# Refining a Minibinder Against Glutamine--Fructose-6-Phosphate Aminotransferase

Target sequence: MIGAAKEAELVKALFEAPRLIAEALTMDAELKAVAHDISKATDVIFLGRGAMFPLAMESALKLKEISYIHAEGYAAGELKHGPIALVDEYTPTVALAPLDEVFEKTASNLQEVAARGGPVIMIAPARAPDPHGAGIRRVAAPDCHPLIAPLVYAVPMQLLAYYTAVQKGTDVDQPRNLAKSVTVE

Starting binder sequence: MSEYLSGFDEFQKEIYLDAARTFLHVLRVLKEESSDDDDDDDDEFFDFRLDVVQQFLDDDYNFLFNN

Predicted starting complex, target first:
């Protein structure tokens, strides 16, 4: 019975996905602007907690593969254990910060990055509280159920990778790891 | 649902499909990380989630690319 309720919750969330993806696609112009700034960096940090951690890793991999930028994904709590030394004013951090149960921990990690002088691009719903810190820029993402957040937040990550590659002049028409299922059957 | 998909241009369709495949990859990573270590109940939900999401995305794929 508990499993049936969680299953119903997921199905309800998935019915909202087409509308939320359409909304996420409207982030296009702002992500083009972020990509312009990202394209100048040699190193980029992606951060996430929970389900946003594997998305941060995948997002970093795609940026690395099509733009040749040294992008790495980290669990947001791991910064204090070493990677914080990578942070400076030339190393942007892209953070995946949905309004989930760990949002406030993620926001705290972003304040630490900003305190080190690192530019932060926070992908978060417009209604999310602003973390205090100079250099934190919000890019508004749709407010969505946490169970489908990796789908909804993957949209801006794909847009970011695409526009960064365009800005750097790399060939975005090549087969991409983004399209895993293009394998021949 | 289909009213939103029918409005996508070719670029938007490609972005959606790439995001959907990324979602499936993330779900597989999350399932592997939960790999029977701590909570048996979560394993059944992770399997259900992968199956339902895969079916949902196959239906969207057919709508976007076979019509």
């Amino acid at each position: 019975m508990i499993g049936a309720a969680k299953e119903a919750e997921l199905v309800k969330a998935l019915f909202e996905a087409p509308r939320l993806i359409a909304e996420a696609l409207t982030m296009d112009a702002e992500l083009k602007a972020v990509a312009h700034d990202i394209s100048k960096a040699t190193d980029v940090i992606f951060l996430g907690r929970g389900a946003m951690f594997p998305l941060a890793m995948e997002s970093a991999l795609k940026l690395k593969e099509i733009s040749y930028i040294h992008a790495e994904g980290y669990a947001a709590g791991e910064l204090k254990h070493g990677p914080i030394a990578l942070v400076d004013e030339y190393t942007p951090t892209v953070a995946l910060a949905p309004l989930d149960e760990v949002f406030e921990k993620t926001a705290s990690n972003l304040q630490e990055v900003a305190a080190r002088g690192g530019p932060v691009i926070m992908i978060a719903p417009a209604r999310a509280p602003d973390p205090h810190g100079a250099g934190i820029r919000r890019v508004a993402a749709p407010d969505c159920h946490p169970l489908i957040a990796p789908l909804v937040y993957a949209v801006p990550m794909q847009l970011l990778a695409y526009y960064t590659a365009v800005q750097k002049g790399t060939d975005v028409d090549q087969p991409r790891n983004l399209a895993k299922s293009v394998t021949v059957e | 649902m289909s009213e939103y998909l029918s409005g996508f241009d070719e670029f938007q369709k490609e972005i959606y499909l790439d995001a959907a495949r990324t979602f499936l990859h993330v779900l597989r990573v999350l399932k592997e990380e939960s790999s029977d270590d701590d909570d048996d109940d979560d394993d059944e939900f992770f399997d259900f989630r992968l199956d339902v999401v895969q079916q949902f995305l196959d239906d969207d794929y057919n709508f976007l690319f076979n019509n």

The target sequence comes from bacterial glutamine--fructose-6-phosphate aminotransferase [isomerizing], and the site is a largely helical, hydrophobic surface. The 67-residue minibinder covers it with three helices. Helix 1 meets target P18 and R19, helix 2 runs from target L25 and Y162 past A154 to P54, and helix 3 lies along target E7, L10 and L14.

None of these binders has been made or tested; all structures and binding effects are computed. Each mutant is compared with the working design, the best sequence so far.

## 1. V52Q/F56M

In helix 3, binder V52 grazes target V11 and L14, while binder F56 rests on target L14, A17 and P18. If both swaps are applied, binding is predicted to go up.

Q52 now meets target L10, and M56 reaches target L151. Flexible methionine may fit better than a rigid ring, but neither swap is tested alone. This mutant becomes the working design.

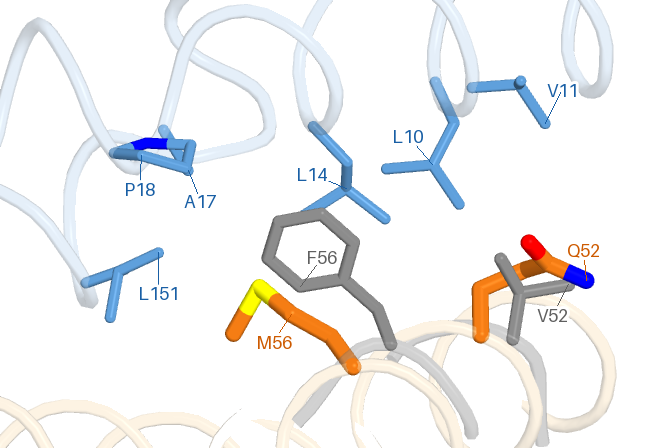
V52Q/F56M near target L10, L14, P18 and L151, with old side chains gray, new ones orange and target residues blue. Here and below, any dashes link polar atoms that lie close in one sampled model; only those that persist from model to model count as bonds in the text.

## 2. Q52L

Binder Q52 lies against target L10. Following Q52L, predicted affinity decreases.

Leucine touches target L10, V11 and L14, but binder M56 loses target L151. The branched side chain may gain local contact at its neighbor's expense. Q52 stays.

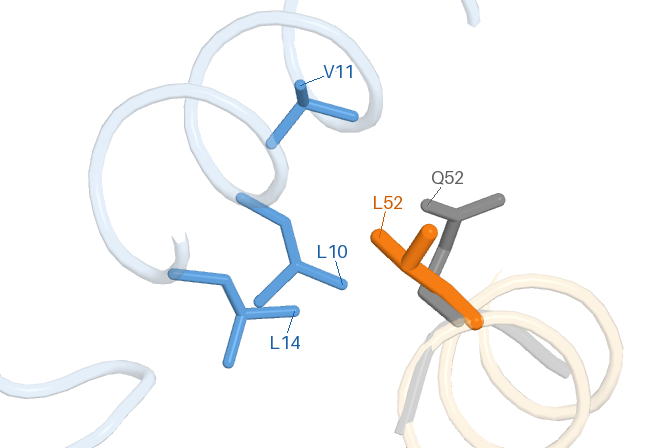
Q52L beside target L10, V11 and L14.

## 3. D18H/V53W

Binder D18, in helix 2, touches target Q158 and A179, and binder V53, in helix 3, touches target L14. Relative to the working design, these swaps make a far poorer predicted binder.

H18 hydrogen-bonds to target Q158, but W53 finds no lasting contact, and binder F48, Q52 and M56 all lose packing. Bulky tryptophan may unseat helix 3, though histidine could share the blame.

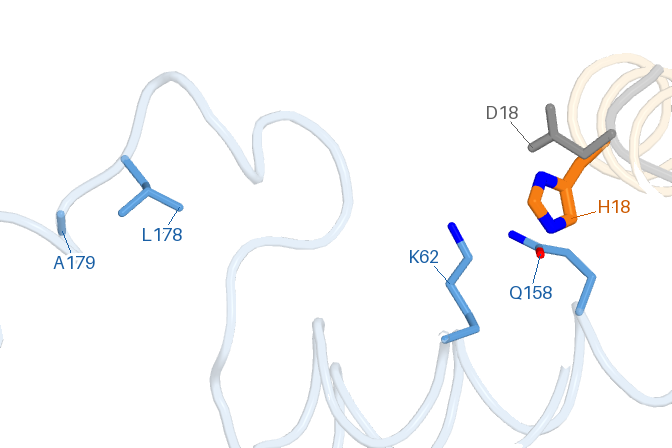
D18H with target K62, Q158, L178 and A179.

## 4. A19R

Binder A19, midway along helix 2, sits against target A154. For the A19R mutant, computed affinity declines sharply.

The complex cannot be modelled reliably, so there are no new contacts to read. A long, charged side chain probably suits neither the space nor the nonpolar surroundings.

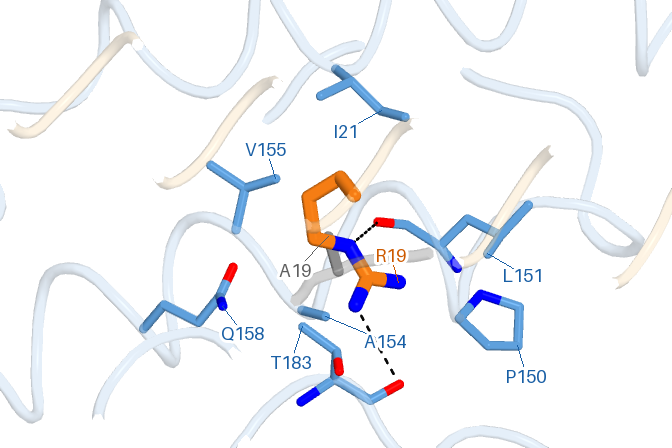
A19R among target I21, L151, A154, V155 and Q158.

## 5. Y16V/H25K

In helix 2, binder Y16 leans on target I21, and binder H25 hydrogen-bonds to target E58. Carrying both swaps, the modelled complex appears less stable.

V16 still touches target I21, and K25 forms a salt bridge with target E58. Packing shifts elsewhere, with binder F23 and V53 among those losing contacts. The ion pair may not repay the loss of the two rings.

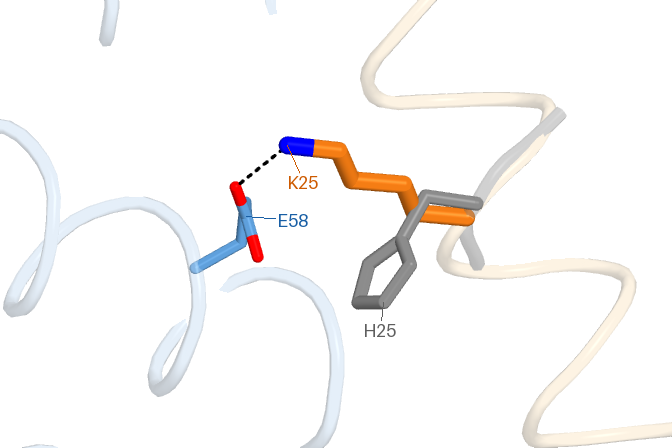
H25K beside target E58.

## 6. E33Y

Binder E33, late in helix 2, only brushes target F53. If E33Y is applied, binding is expected to go down.

Tyrosine settles against target F53, and no other contact is lost, so the contacts do not explain the decline.

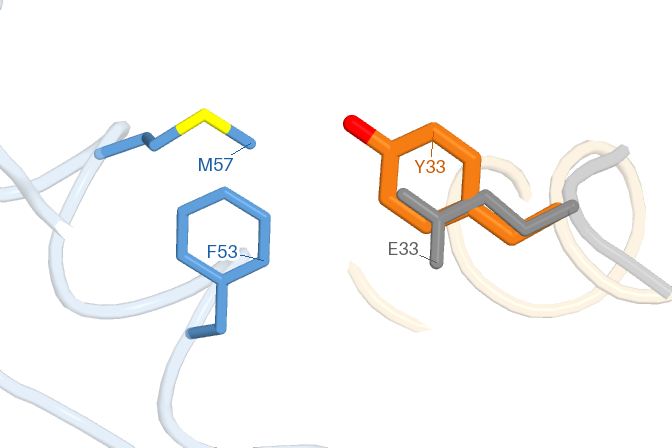
E33Y near target F53 and M57.

## 7. Y4M

Binder Y4, in helix 1, spans target P18, R19 and A22. After Y4M, predicted affinity decreases.

Methionine retains only target P18. The broad aromatic ring probably covers this stretch of helix better than a slender chain can.

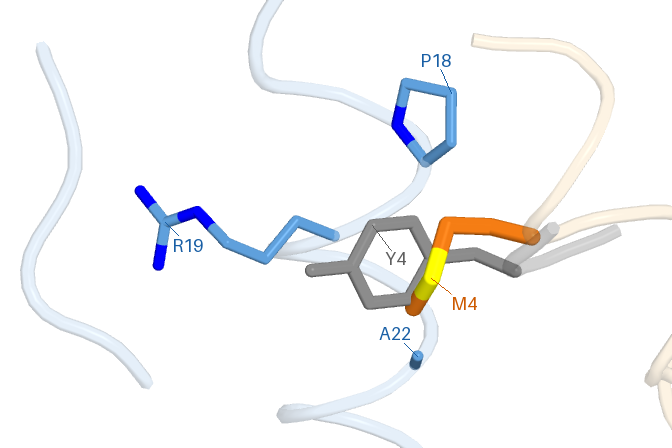
Y4M with target P18, R19 and A22.

## 8. F8L/S34A

Binder F8, in the loop after helix 1, contacts target I21, A22 and L25. Binder S34, in helix 2, has no consistent partner. Together the swaps give a binder predicted to be about equivalent.

L8 keeps only target L25, and A34 remains unengaged, which suggests that some of the ring's contacts are dispensable. The working design is unchanged.

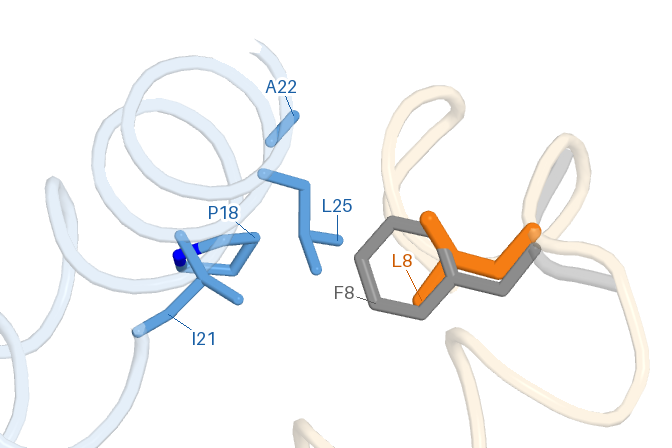
F8L near target P18, I21, A22 and L25.

## 9. A19V

The methyl group of binder A19 touches target A154. For the A19V mutant, computed affinity declines.

Valine reaches target L151, A154 and V155, but binder I15 loses target V155 and binder M56 loses target L151. Even modest nonpolar bulk here seems to displace other side chains.

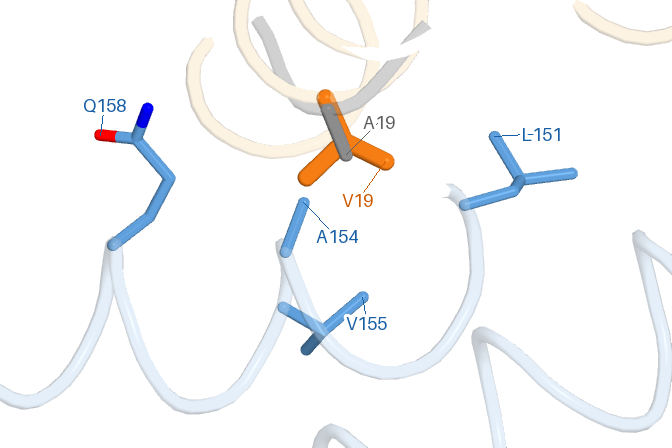
A19V among target L151, A154, V155 and Q158.

## 10. F45Y/R49S

In helix 3, binder F45 nestles among target K6, E7, L10 and L147, and binder R49 touches target L10. With both swaps, the modelled complex appears less stable.

Neither new residue holds a contact. The binder shifts, bringing its M56 onto target V11 and L14 while its Y4 and L5 leave target P18. The added hydroxyl, the shortened side chain at 49, or both may be responsible.

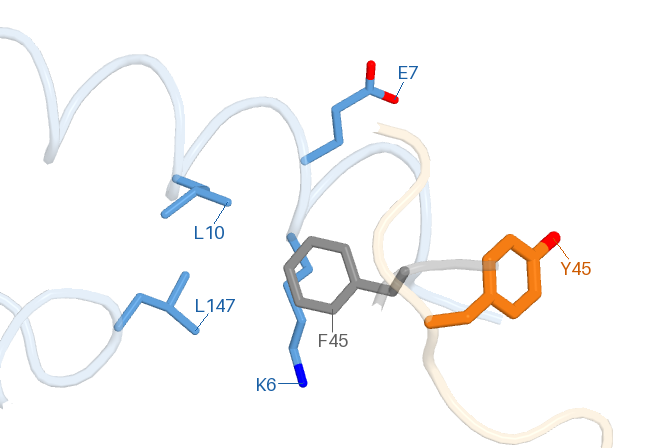
F45Y with target K6, E7, L10 and L147.

## 11. E14D/F23Y

In helix 2, binder E14 touches target P175, and binder F23 lies on target I148, P150 and L151. If both swaps are applied, binding is predicted to stay roughly flat.

Those contacts persist. Binder D14 adds a hydrogen bond to the backbone of target R176, and binder Y23 and R49 bond to that of target L147. These bonds may merely replace ones made with water. Neither swap is kept.

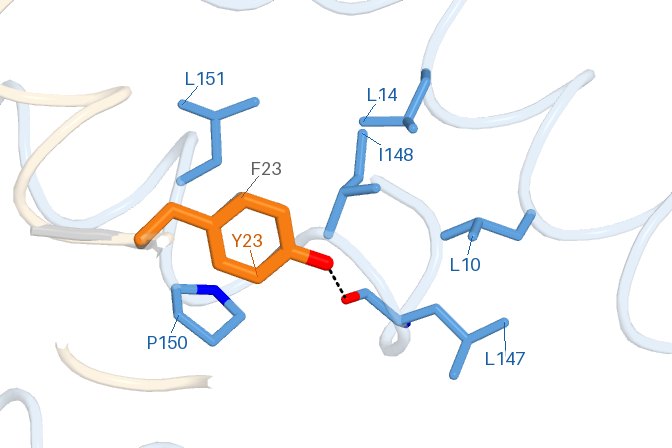
F23Y near target L147, I148, P150 and L151.

## 12. V53L

Binder V53 rests on target L14. Following V53L, predicted affinity decreases steeply.

Leucine scarcely reaches target L14, and the binder moves. Helix 2 gains some packing, but binder L5, F48 and Q52 lose contacts. As the tryptophan in mutant 3 also suggests, a larger residue here probably keeps helix 3 from seating.

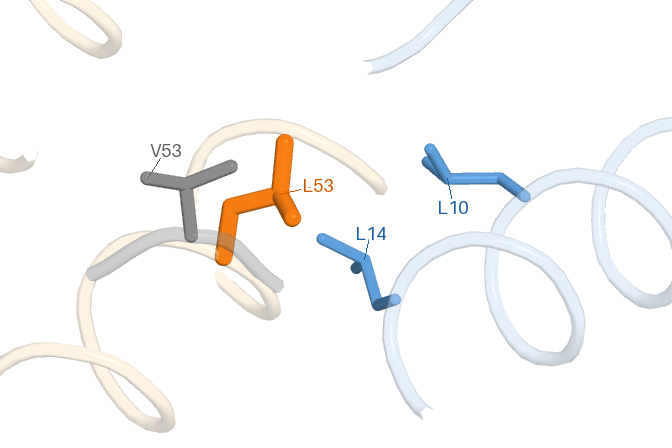
V53L beside target L10 and L14.

## 13. F8W/D18Q

Binder F8 covers target I21, A22 and L25, while binder D18 meets target Q158 and A179. Relative to the working design, the pair makes a poorer predicted binder.

W8 loses target A22, Q18 trades target A179 for V182, and binder L5 leaves target P18. The larger ring may disturb helix 1, or aspartate may matter at 18; this mutant cannot separate the two.

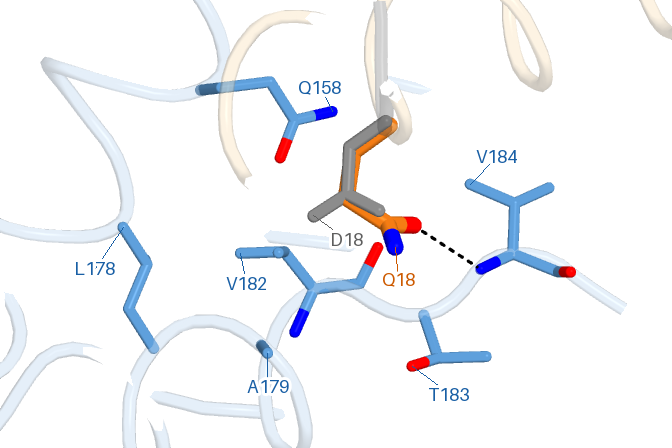
D18Q with target Q158, A179 and V182.

## 14. A19R/L30M

In helix 2, binder A19 touches target A154, and binder L30 touches target A51 and P54. For this double mutant, computed affinity declines sharply.

Binder R19 lies against hydrophobic target I21 and L151, M30 keeps only target A51, and binder L5, F8 and V53 lose contacts. Given mutant 4, arginine is probably enough to explain the loss.

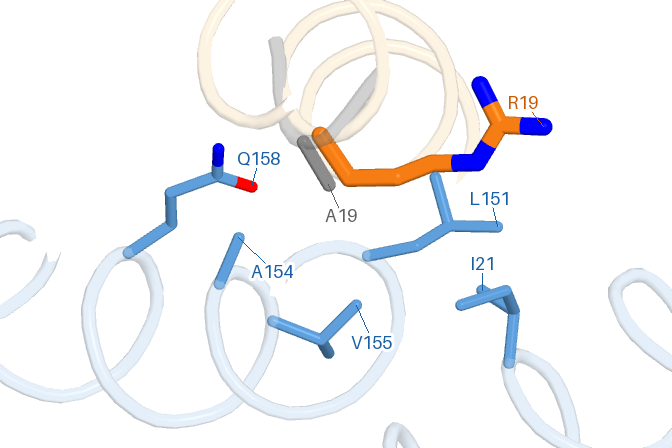
A19R near target I21, L151, A154, V155 and Q158.

## 15. F8L/E33Y

Binder F8 contacts target I21, A22 and L25, and binder E33 skims target F53. Carrying both swaps, the modelled complex appears about as stable as the working design's.

L8 only grazes target L25, as Y33 does target F53 and M57. These faint contacts do not explain why the pair fares better than E33Y alone. Neither swap is kept.

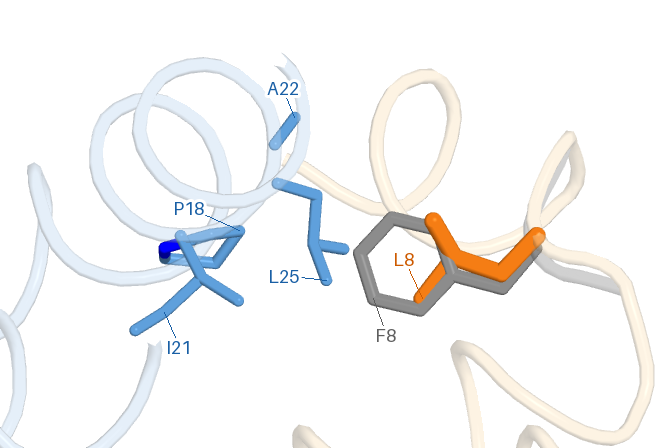
F8L beside target P18, I21, A22 and L25.

## 16. A20I

Binder A20, in helix 2, just reaches target L151. If A20I is applied, binding is predicted to go up.

Isoleucine packs against target L151, probably filling hydrophobic space that alanine leaves open. The backbone of binder D18 gains a hydrogen bond to target Q158, although binder F8 loses target I21 and binder I15 loses target Q158. The swap is kept.

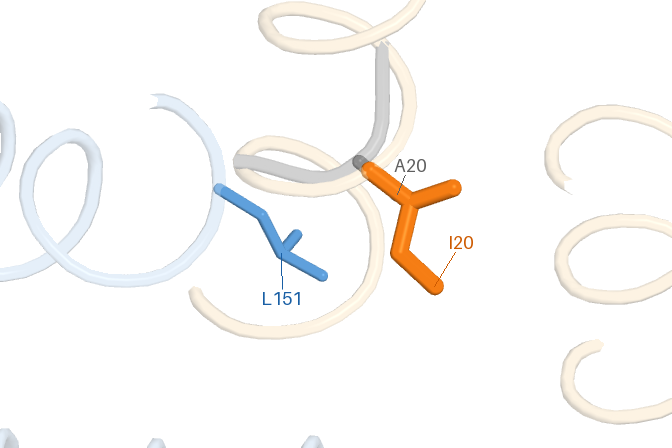
A20I beside target L151.

## The final design

The best design carries A20I/V52Q/F56M. It is predicted to bind far better than the start, and its interface is modelled with confidence.

Final sequence: MSEYLSGFDEFQKEIYLDAIRTFLHVLRVLKEESSDDDDDDDDEFFDFRLDQVQQMLDDDYNFLFNN

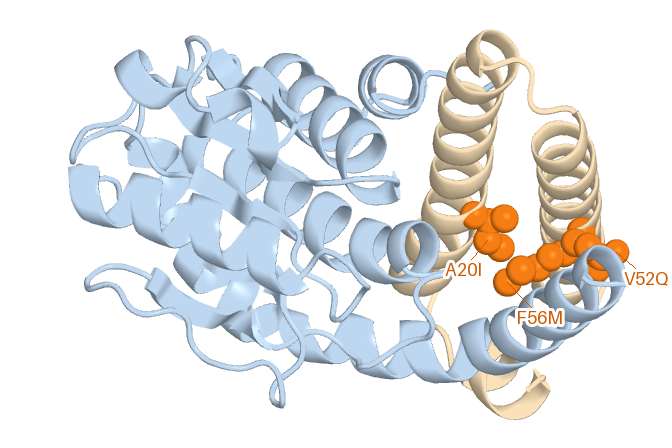
The final complex, with the target pale blue, the binder pale orange and the side chains changed by A20I/V52Q/F56M as orange spheres.

## What this target wants

The predictions favor a largely nonpolar face on helix 2, where binder F11, I15, Y16, F23, V26 and L30 carry much of the interface, with polar D18 and H25 facing target Q158 and E58. Neighboring binder positions differ: 20 benefits from isoleucine against target L151, whereas 19 does best as alanine.

On helix 3, they favor compact V53, the F45 and R49 pair, and Q52 together with M56, although M56 has no clear target contact in the final model. Near the binder's N terminus, they prefer tyrosine to methionine at 4, while 8 tolerates leucine in the pairs tried.

They weigh most heavily against arginine at binder position 19 and extra bulk at 53. More generally, they disfavor a new contact or salt bridge that comes at the cost of packing elsewhere.